A nanobody against a Micromonospora BON domain

An exposed tryptophan near the end of a helix marks the site on this target, a BON domain-containing protein from Micromonospora. Beside it lie a histidine-bearing loop and a second helix carrying an arginine.

Target: MVLPWPFPDDDARPSEPSPTPPGNDDRRIAAEVTQRLNGNRLTRRQRIVVEVQNRVVILGGTVESPDVRLTAGELAWGVHGVADVCNTLRLTNRQRPRR

Starting nanobody: QVQLVESGGGLVQPGGSLRLSCAASGSISSFKLMGWYRQAPGEQRESVASMFGSGLKLYADSVKGRFTISRDNAKNTVALQMNSLKPEDTAVYYCHAKRRVNGRNEEYWGQGTQVTVSS

Predicted starting complex, target first:
Amino acid sequence: MVLPWPFPDDDARPSEPSPTPPGNDDRRIAAEVTQRLNGNRLTRRQRIVVEVQNRVVILGGTVESPDVRLTAGELAWGVHGVADVCNTLRLTNRQRPRR
Amino acid sequence: QVQLVESGGGLVQPGGSLRLSCAASGSISSFKLMGWYRQAPGEQRESVASMFGSGLKLYADSVKGRFTISRDNAKNTVALQMNSLKPEDTAVYYCHAKRRVNGRNEEYWGQGTQVTVSS
Repeated sequence: MVLPWPFPDDDARPSEPSPTPPGNDDRRIAAEVTQRLNGNRLTRRQRIVVEVQNRVVILGGTVESPDVRLTAGELAWGVHGVADVCNTLRLTNRQRPRR
Repeated sequence: QVQLVESGGGLVQPGGSLRLSCAASGSISSFKLMGWYRQAPGEQRESVASMFGSGLKLYADSVKGRFTISRDNAKNTVALQMNSLKPEDTAVYYCHAKRRVNGRNEEYWGQGTQVTVSS
């Protein structure tokens, strides 16, 4: 008997194998998004946290302006394989006393 | 279906220049992002330069100041001017395009063009 693969597929296993591990794509996406954010003048000095799950990039933290928030979202979206960007970045709260 | 076709690759000496061009079978204005990736043997494909519909341009640190991405609306192409080429730039260069249609992301790749920088 010639086995086409060493192991039959088994749904009872705690974690299923796949041809490409889901974390592997997510890890590559996270690395590339982080590299783009660190390389861009508007975003590299901001406190931006990057998480990636199932090819969705989640951006968290606080940024200085709407332009920085928009730029961070576009940089993340532009990484190949990104399905969506959840841009939860908040703007820095300027406390200006009214006089 | 959208097809992307690269041209302009080849063999060049260190310090030389090449200009890559990417033509799309549809209007490039339908893409929110066009750009270039490269892959050397045994390495992962990496972003080189990108251009958004907004005019935002991105470059990898290793090519800043040497490479320039541009758009030619008259020719419906995106180009990558590569100056001061180094042996480290040797790779297959791929055109990449991305757009949203009805809430879905569509990504397209060219088949690649070889750039070889050799003394």

All structures are computed, and every binding change is a prediction, not a measurement. Numbering runs sequentially along each chain, not by an antibody scheme. Mutations are always in the binder, and each trial builds on the working design, the best so far.

Trial 1. Q: CDR2's S54 only grazes target E74. How does S54T compare with the starting design? A: It probably matches it. Threonine makes no steady contact, and binder K98 adds a hydrogen bond to the target's V79 backbone without evident benefit. The mutation is not kept.

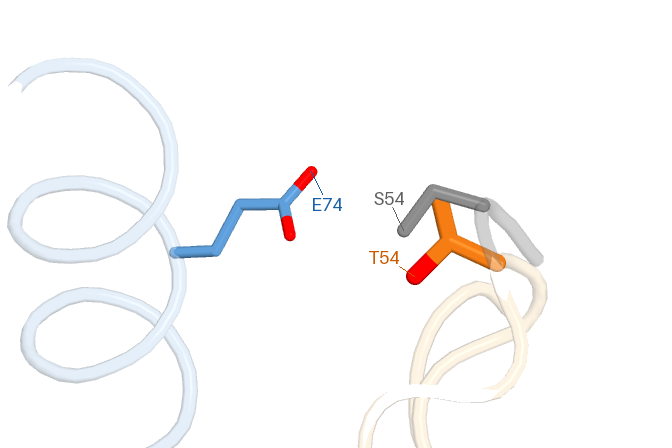
S54T beside target E74, with the old side chain gray, the new one orange and the target blue. The close-ups each come from a single predicted structure, whose polar contacts are dashed; the discussion ignores those that don't recur across predictions.

Trial 2. Q: Binder F31 has no steady contact, while E107 in CDR3 lies against target H80 and hydrogen-bonds to the G81 backbone. If only improvements count, does F31L with E107D qualify? A: It doesn't; predicted binding falls, and no reliable pose emerges. A shorter acid may miss the loop, though this pair cannot separate the two effects.

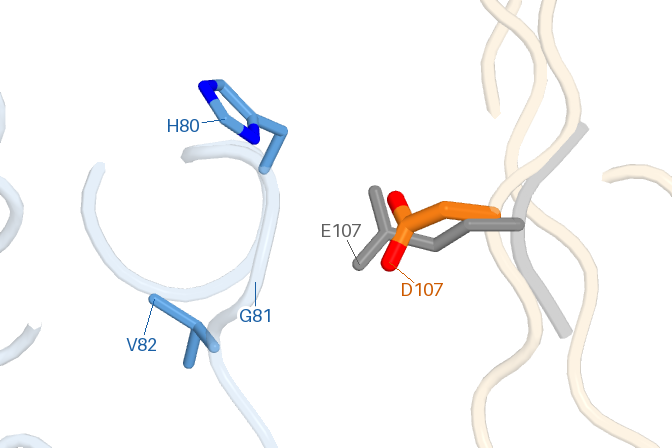
E107D overlaid on the earlier pose, near target H80, G81 and V82.

Trial 3. Q: CDR2's F52 rests on target E74 and G78. CDR3's K98 lies along target W77 and hydrogen-bonds to the W77 and V82 backbone. Would F52V with K98V beat the working design? A: Probably not; it falls far short, with no dependable pose. Valine offers neither the ring's breadth nor lysine's amine, and either loss could matter.

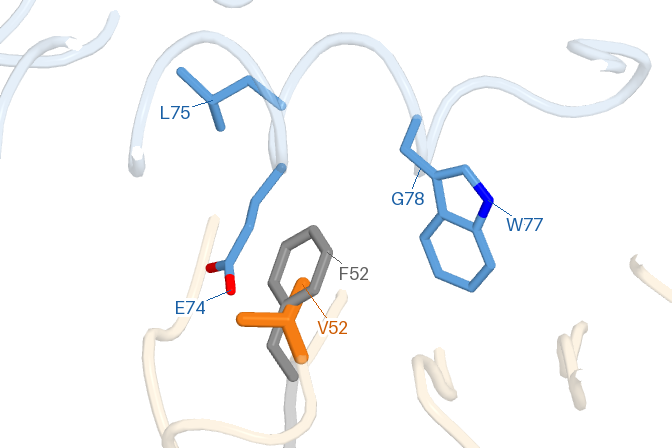
F52V overlaid on the earlier pose, near target E74, L75, W77 and G78.

Trial 4. Q: Binder L58, in CDR2, touches target R36 and L75. N105, in CDR3, packs against target W77 and hydrogen-bonds to it and to the V82 and A83 backbone. Is L58D with N105Y and E107H, which also replaces a partner of target H80, an improvement? A: No, it is predicted to be a long step backward. The placement is uncertain. Disturbing two CDR3 contacts could explain this, but no single mutation can be blamed.

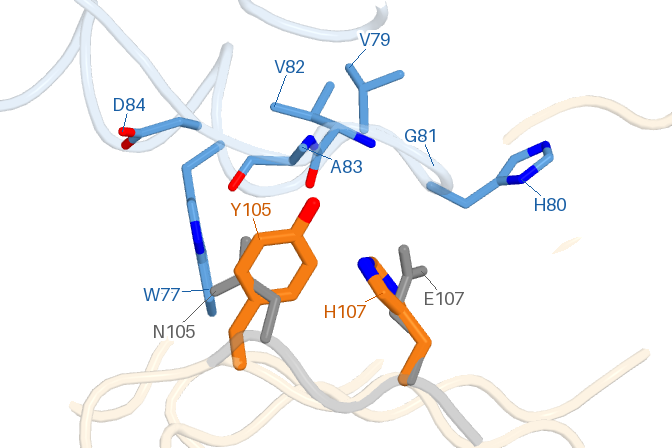
N105Y and E107H overlaid on the earlier pose, near target W77 and V79 through D84.

Trial 5. Q: CDR1's L33 covers target G78, and binder N105 bonds to target W77 and the loop beyond. Would L33Q with N105Y loosen or tighten the hold? A: It is expected to loosen greatly, leaving no trustworthy pose. Tyrosine may be too bulky for asparagine's niche, and glutamine makes a nonpolar contact polar.

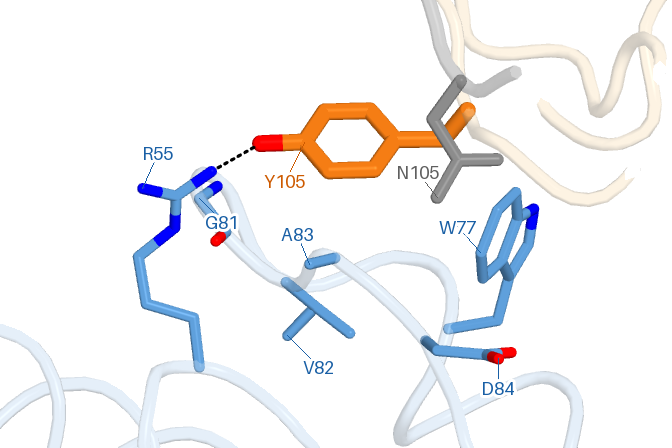
N105Y with target W77, V82, A83 and their neighbors.

Trial 6. Q: Binder S50 brushes target R36, and binder E107 meets target H80 and G81. How does S50R with E107R compare? A: It probably underperforms by a wide margin. No pose is convincing. One new arginine might be repelled by R36, while the other reverses the charge beside H80.

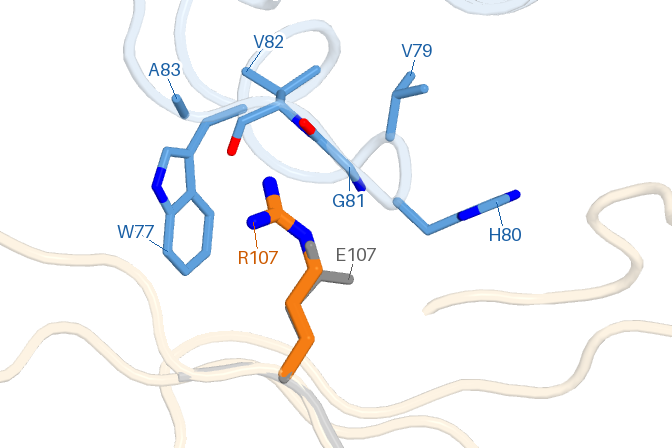
E107R overlaid on the earlier pose, near target W77 and V79 through A83.

Trial 7. Q: Binder L33 sits on target G78, L56 skims target N40, T71, E74 and L75, and N105 bonds to target W77, V82 and A83. Does L33Y with L56F and N105T make the cut? A: It doesn't; modelled binding goes down. Without a reliable pose, crowding by the larger rings and threonine's shorter reach are both only guesses.

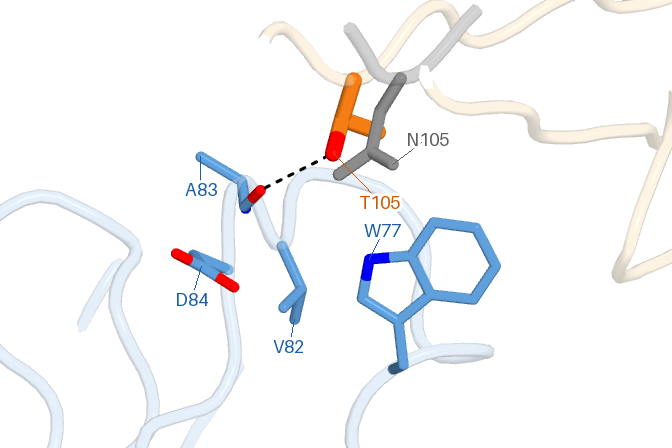
N105T with target W77, V82, A83 and D84.

Trial 8. Q: Binder E107 reaches target H80 and G81. Would E107D alone beat the working design? A: Probably not; it falls short and has no secure pose. The charge is unchanged, so glutamate's extra carbon seems to matter. This mutation could account for trial 2's loss.

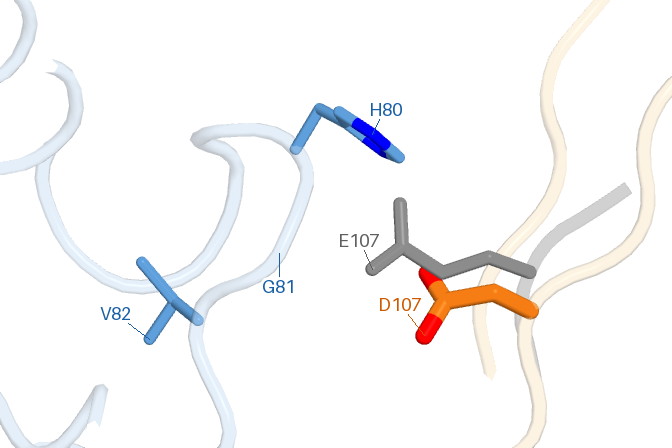
E107D with target H80, G81 and V82.

Trial 9. Q: Binder S54 grazes target E74, L58 packs against target R36 and L75, and CDR3's R100 lightly touches target W77 and D84. Is S54D with L58I and R100S an improvement? A: Yes, a predicted improvement, and all three carry forward. I58 keeps leucine's partners, S100 still brushes W77, and D54 puts a like charge near E74. Binder K32 gains a salt bridge to E74, F52 reaches W77 and K98 bonds to the target's V79 backbone, while Y37 loses its bond to R36. The salt bridge may help, but no mutation can claim the credit.

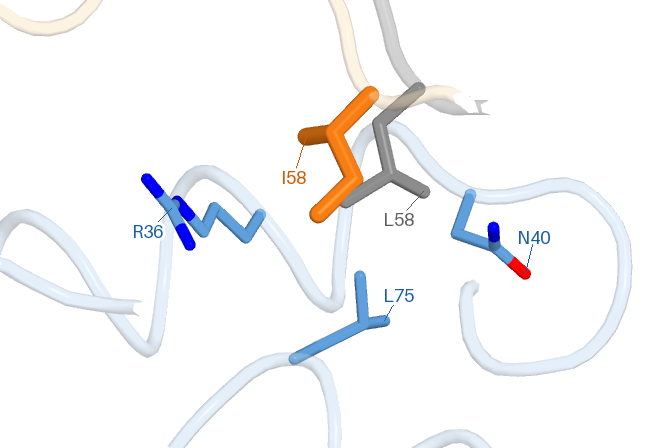
L58I with target R36, N40 and L75.

Trial 10. Q: Binder I58 touches target R36 and L75, R104 has no steady partner, and N105 bonds to target W77, V82 and A83. What would I58D with R104N and N105L do to the hold? A: It is predicted to loosen sharply, with no credible pose. Leucine cannot make asparagine's side-chain hydrogen bonds, a plausible but unisolated cause.

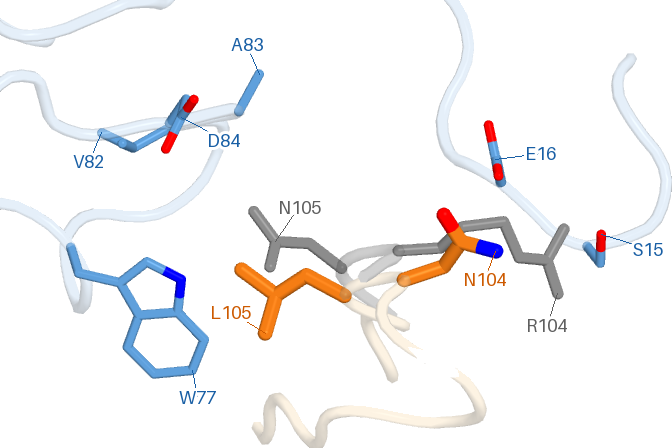
N105L and R104N overlaid on the earlier pose, near target W77, V82, A83 and D84.

Trial 11. Q: Binder K98 lies along target W77 and bonds to the backbone of W77, V79 and V82. How does K98R compare? A: It probably does far worse, and the pose becomes unreliable. Charge alone seems insufficient: lysine's compact amine may fit among backbone oxygens where arginine's broad tip cannot.

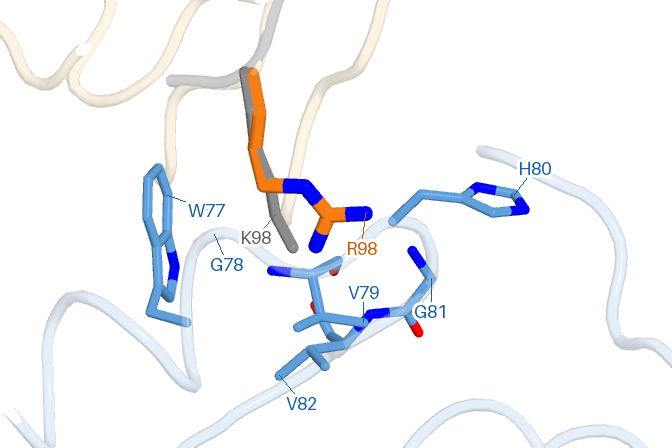
K98R overlaid on the earlier pose, near target W77 through V82.

Trial 12. Q: Binder L33 contacts target G78, and N105 ties target W77 to the neighboring loop. Does L33M with N105D earn a place? A: It doesn't; predicted binding drops steeply, with no settled pose. Aspartate has asparagine's shape but cannot donate hydrogen bonds, although methionine may share the blame.

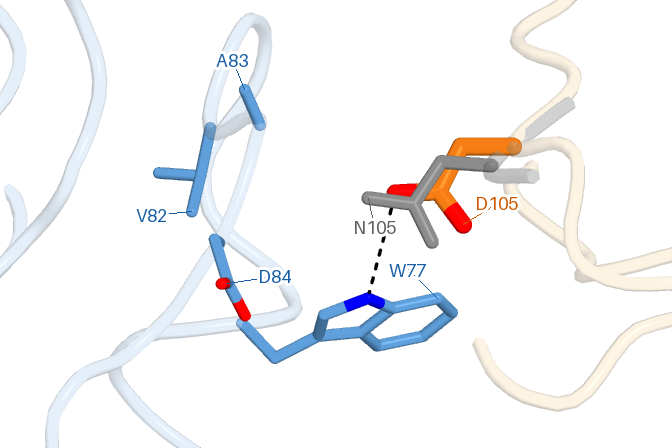
N105D with target W77, V82, A83 and D84.

Trial 13. Q: CDR1's K32 pairs with target E74 and leans on W77, while binder D54 sits near that same acid. Would K32R with D54S beat the working design? A: Most likely, yes, and both are kept. R32 retains lysine's contacts, S54 has no steady partner here, and binder F52 regains target G78. Relief of repulsion, arginine's flat surface against the tryptophan, or both could explain the gain.

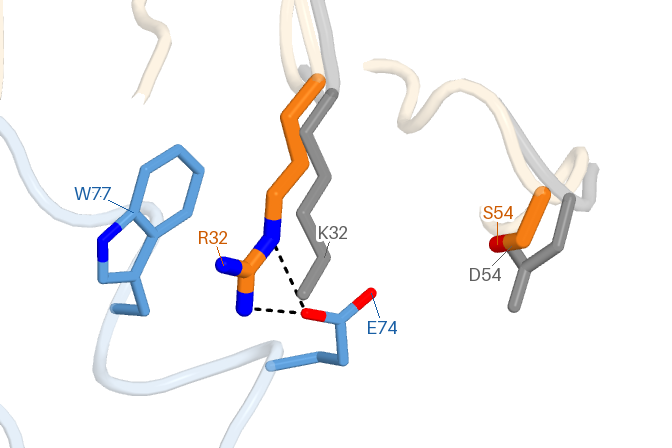
K32R and D54S with target E74 and W77.

Trial 14. Q: Binder R32 forms a salt bridge with target E74 and rests on W77. Is R32I an improvement? A: No, it is a large predicted setback, without a dependable pose. Isoleucine is short and uncharged, so nonpolar bulk apparently cannot replace a long, basic side chain here.

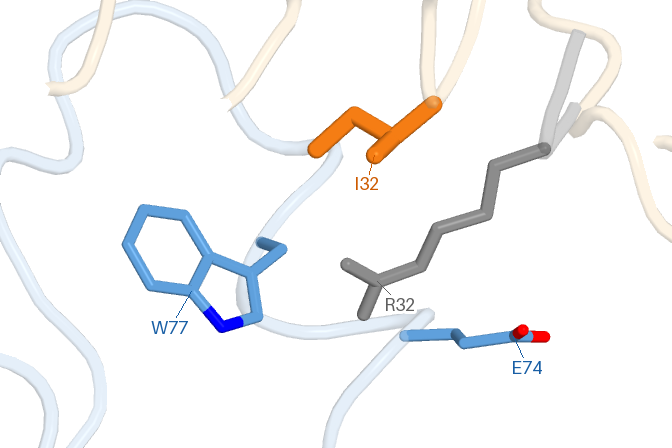
R32I with target E74 and W77.

Trial 15. Q: Binder S50 and R99 barely reach target R36 and W77 respectively, while K98 holds the target's backbone. Would S50D with K98Y and R99V tighten or loosen the grip? A: It is expected to loosen greatly. The nanobody docks differently, with D50 pairing with target R90, Y98 on target C86 and T88, and V99 lacking steady contact. Losing lysine's bonds may have undone the original pose.

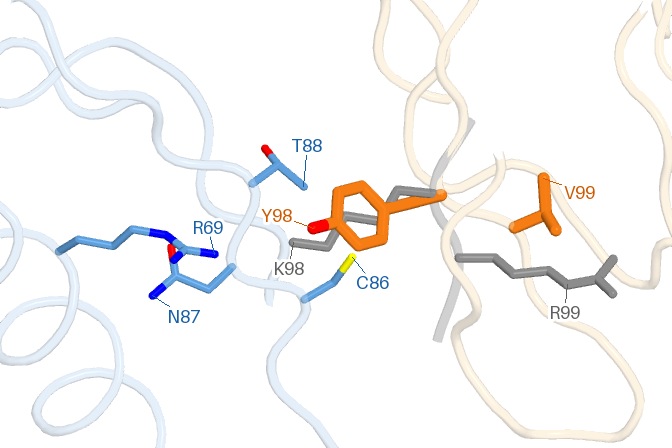
K98Y and R99V near target R69, C86, N87 and T88, with the old binder overlaid on the new pose.

Trial 16. Q: Binder I58 packs against target R36 and L75. How does I58D alone compare? A: It probably outperforms the working design by a wide margin, and replaces it. D58 keeps both contacts and adds a salt bridge to R36, the likely source of the gain. Binder S50 now bonds to R36, L56 meets target T71, and F52 trades target W77 for L75. The losses in trials 4 and 10 therefore probably came from the accompanying mutations, which altered N105 both times.

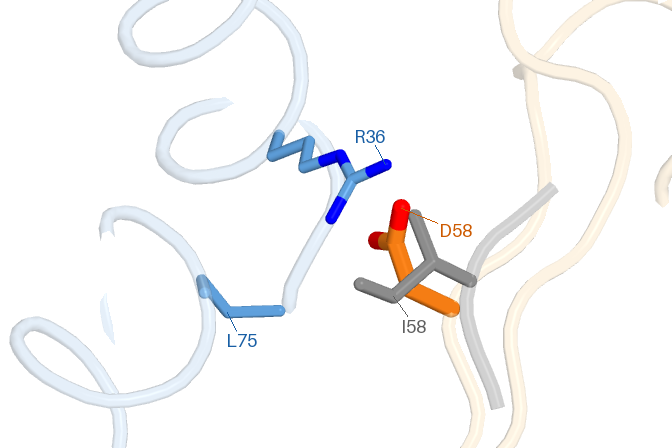
I58D with target R36 and L75.

Trial 17. Q: CDR3's H96 touches target H80, and K98 bonds to the target's W77, V79 and V82 backbone. Does H96P with K98P qualify? A: It doesn't; computed binding falls heavily and no clear pose remains. Two prolines remove those side chains and may also distort the base of CDR3.

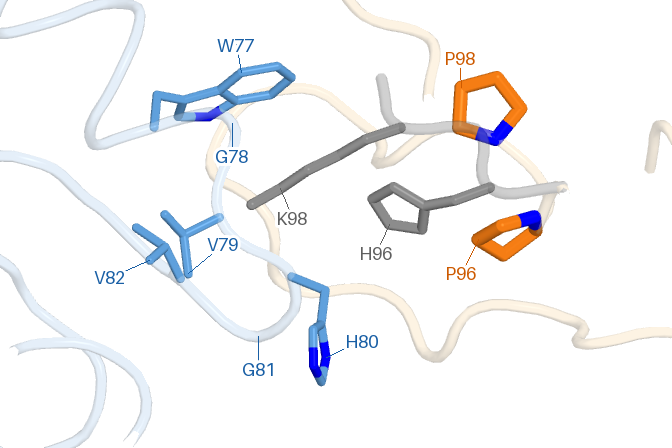
K98P and H96P overlaid on the earlier pose, near target W77 through V82.

Trial 18. Q: Binder R32 engages target E74 and W77, and F52 covers target E74, L75 and G78. Would R32E with F52Y beat the working design? A: Probably not; it falls short. The new glutamate still touches W77 but loses the salt bridge, and binder L56 leaves target T71. Y52 keeps its packing and adds hydrogen bonds to target R36 and the E74 and L75 backbone. The charge reversal probably outweighs these, though tyrosine is not tested alone.

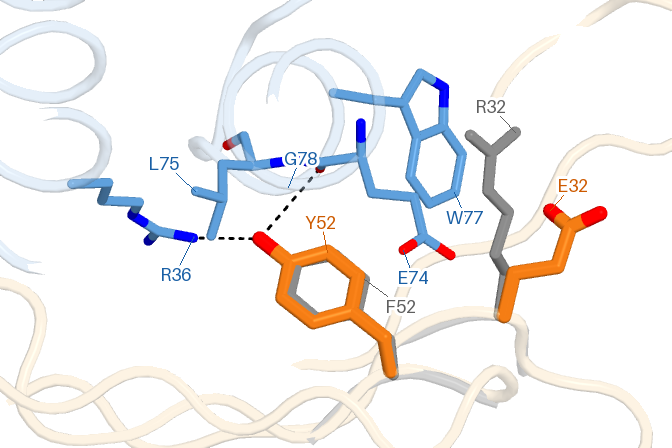
F52Y and R32E with target R36, E74, L75, W77 and G78.

The best design comes from trial 16 and differs from the start by K32R, L58D and R100S. It is predicted to bind far better, with a confidently modelled interface.

Final nanobody: QVQLVESGGGLVQPGGSLRLSCAASGSISSFRLMGWYRQAPGEQRESVASMFGSGLKDYADSVKGRFTISRDNAKNTVALQMNSLKPEDTAVYYCHAKRSVNGRNEEYWGQGTQVTVSS

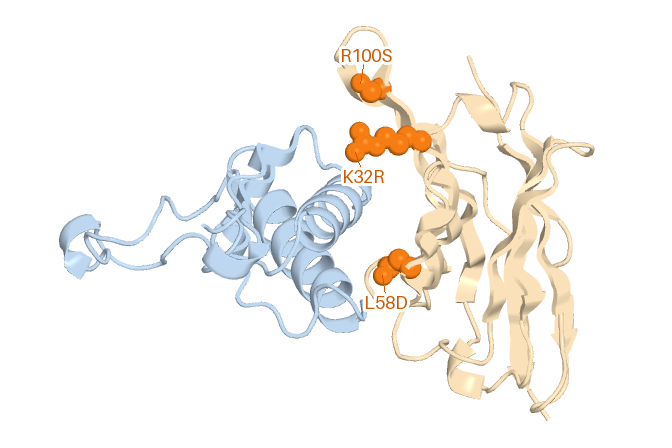
The final complex, with the target pale blue, the binder pale orange and side chains that differ from the start as orange spheres.

The predictions favor complementary charges on the target's two helices: aspartate at binder position 58 for target R36, and a long, basic residue at 32 for target E74 and W77. Between them, binder L33, F52 and L56 cover the helix around target L75 and G78, while S47 and S50 hydrogen-bond to R36 and, in the final model, S54 to E74.

At the target's loop, the predictions favor exact side-chain fit: lysine at binder 98, glutamate at 107 and, on evidence from combined mutations only, asparagine at 105. Binder Y37, H96 and W109 surround target H80. Changes to avoid are a nonpolar or acidic residue at 32 and even conservative swaps such as K98R and E107D.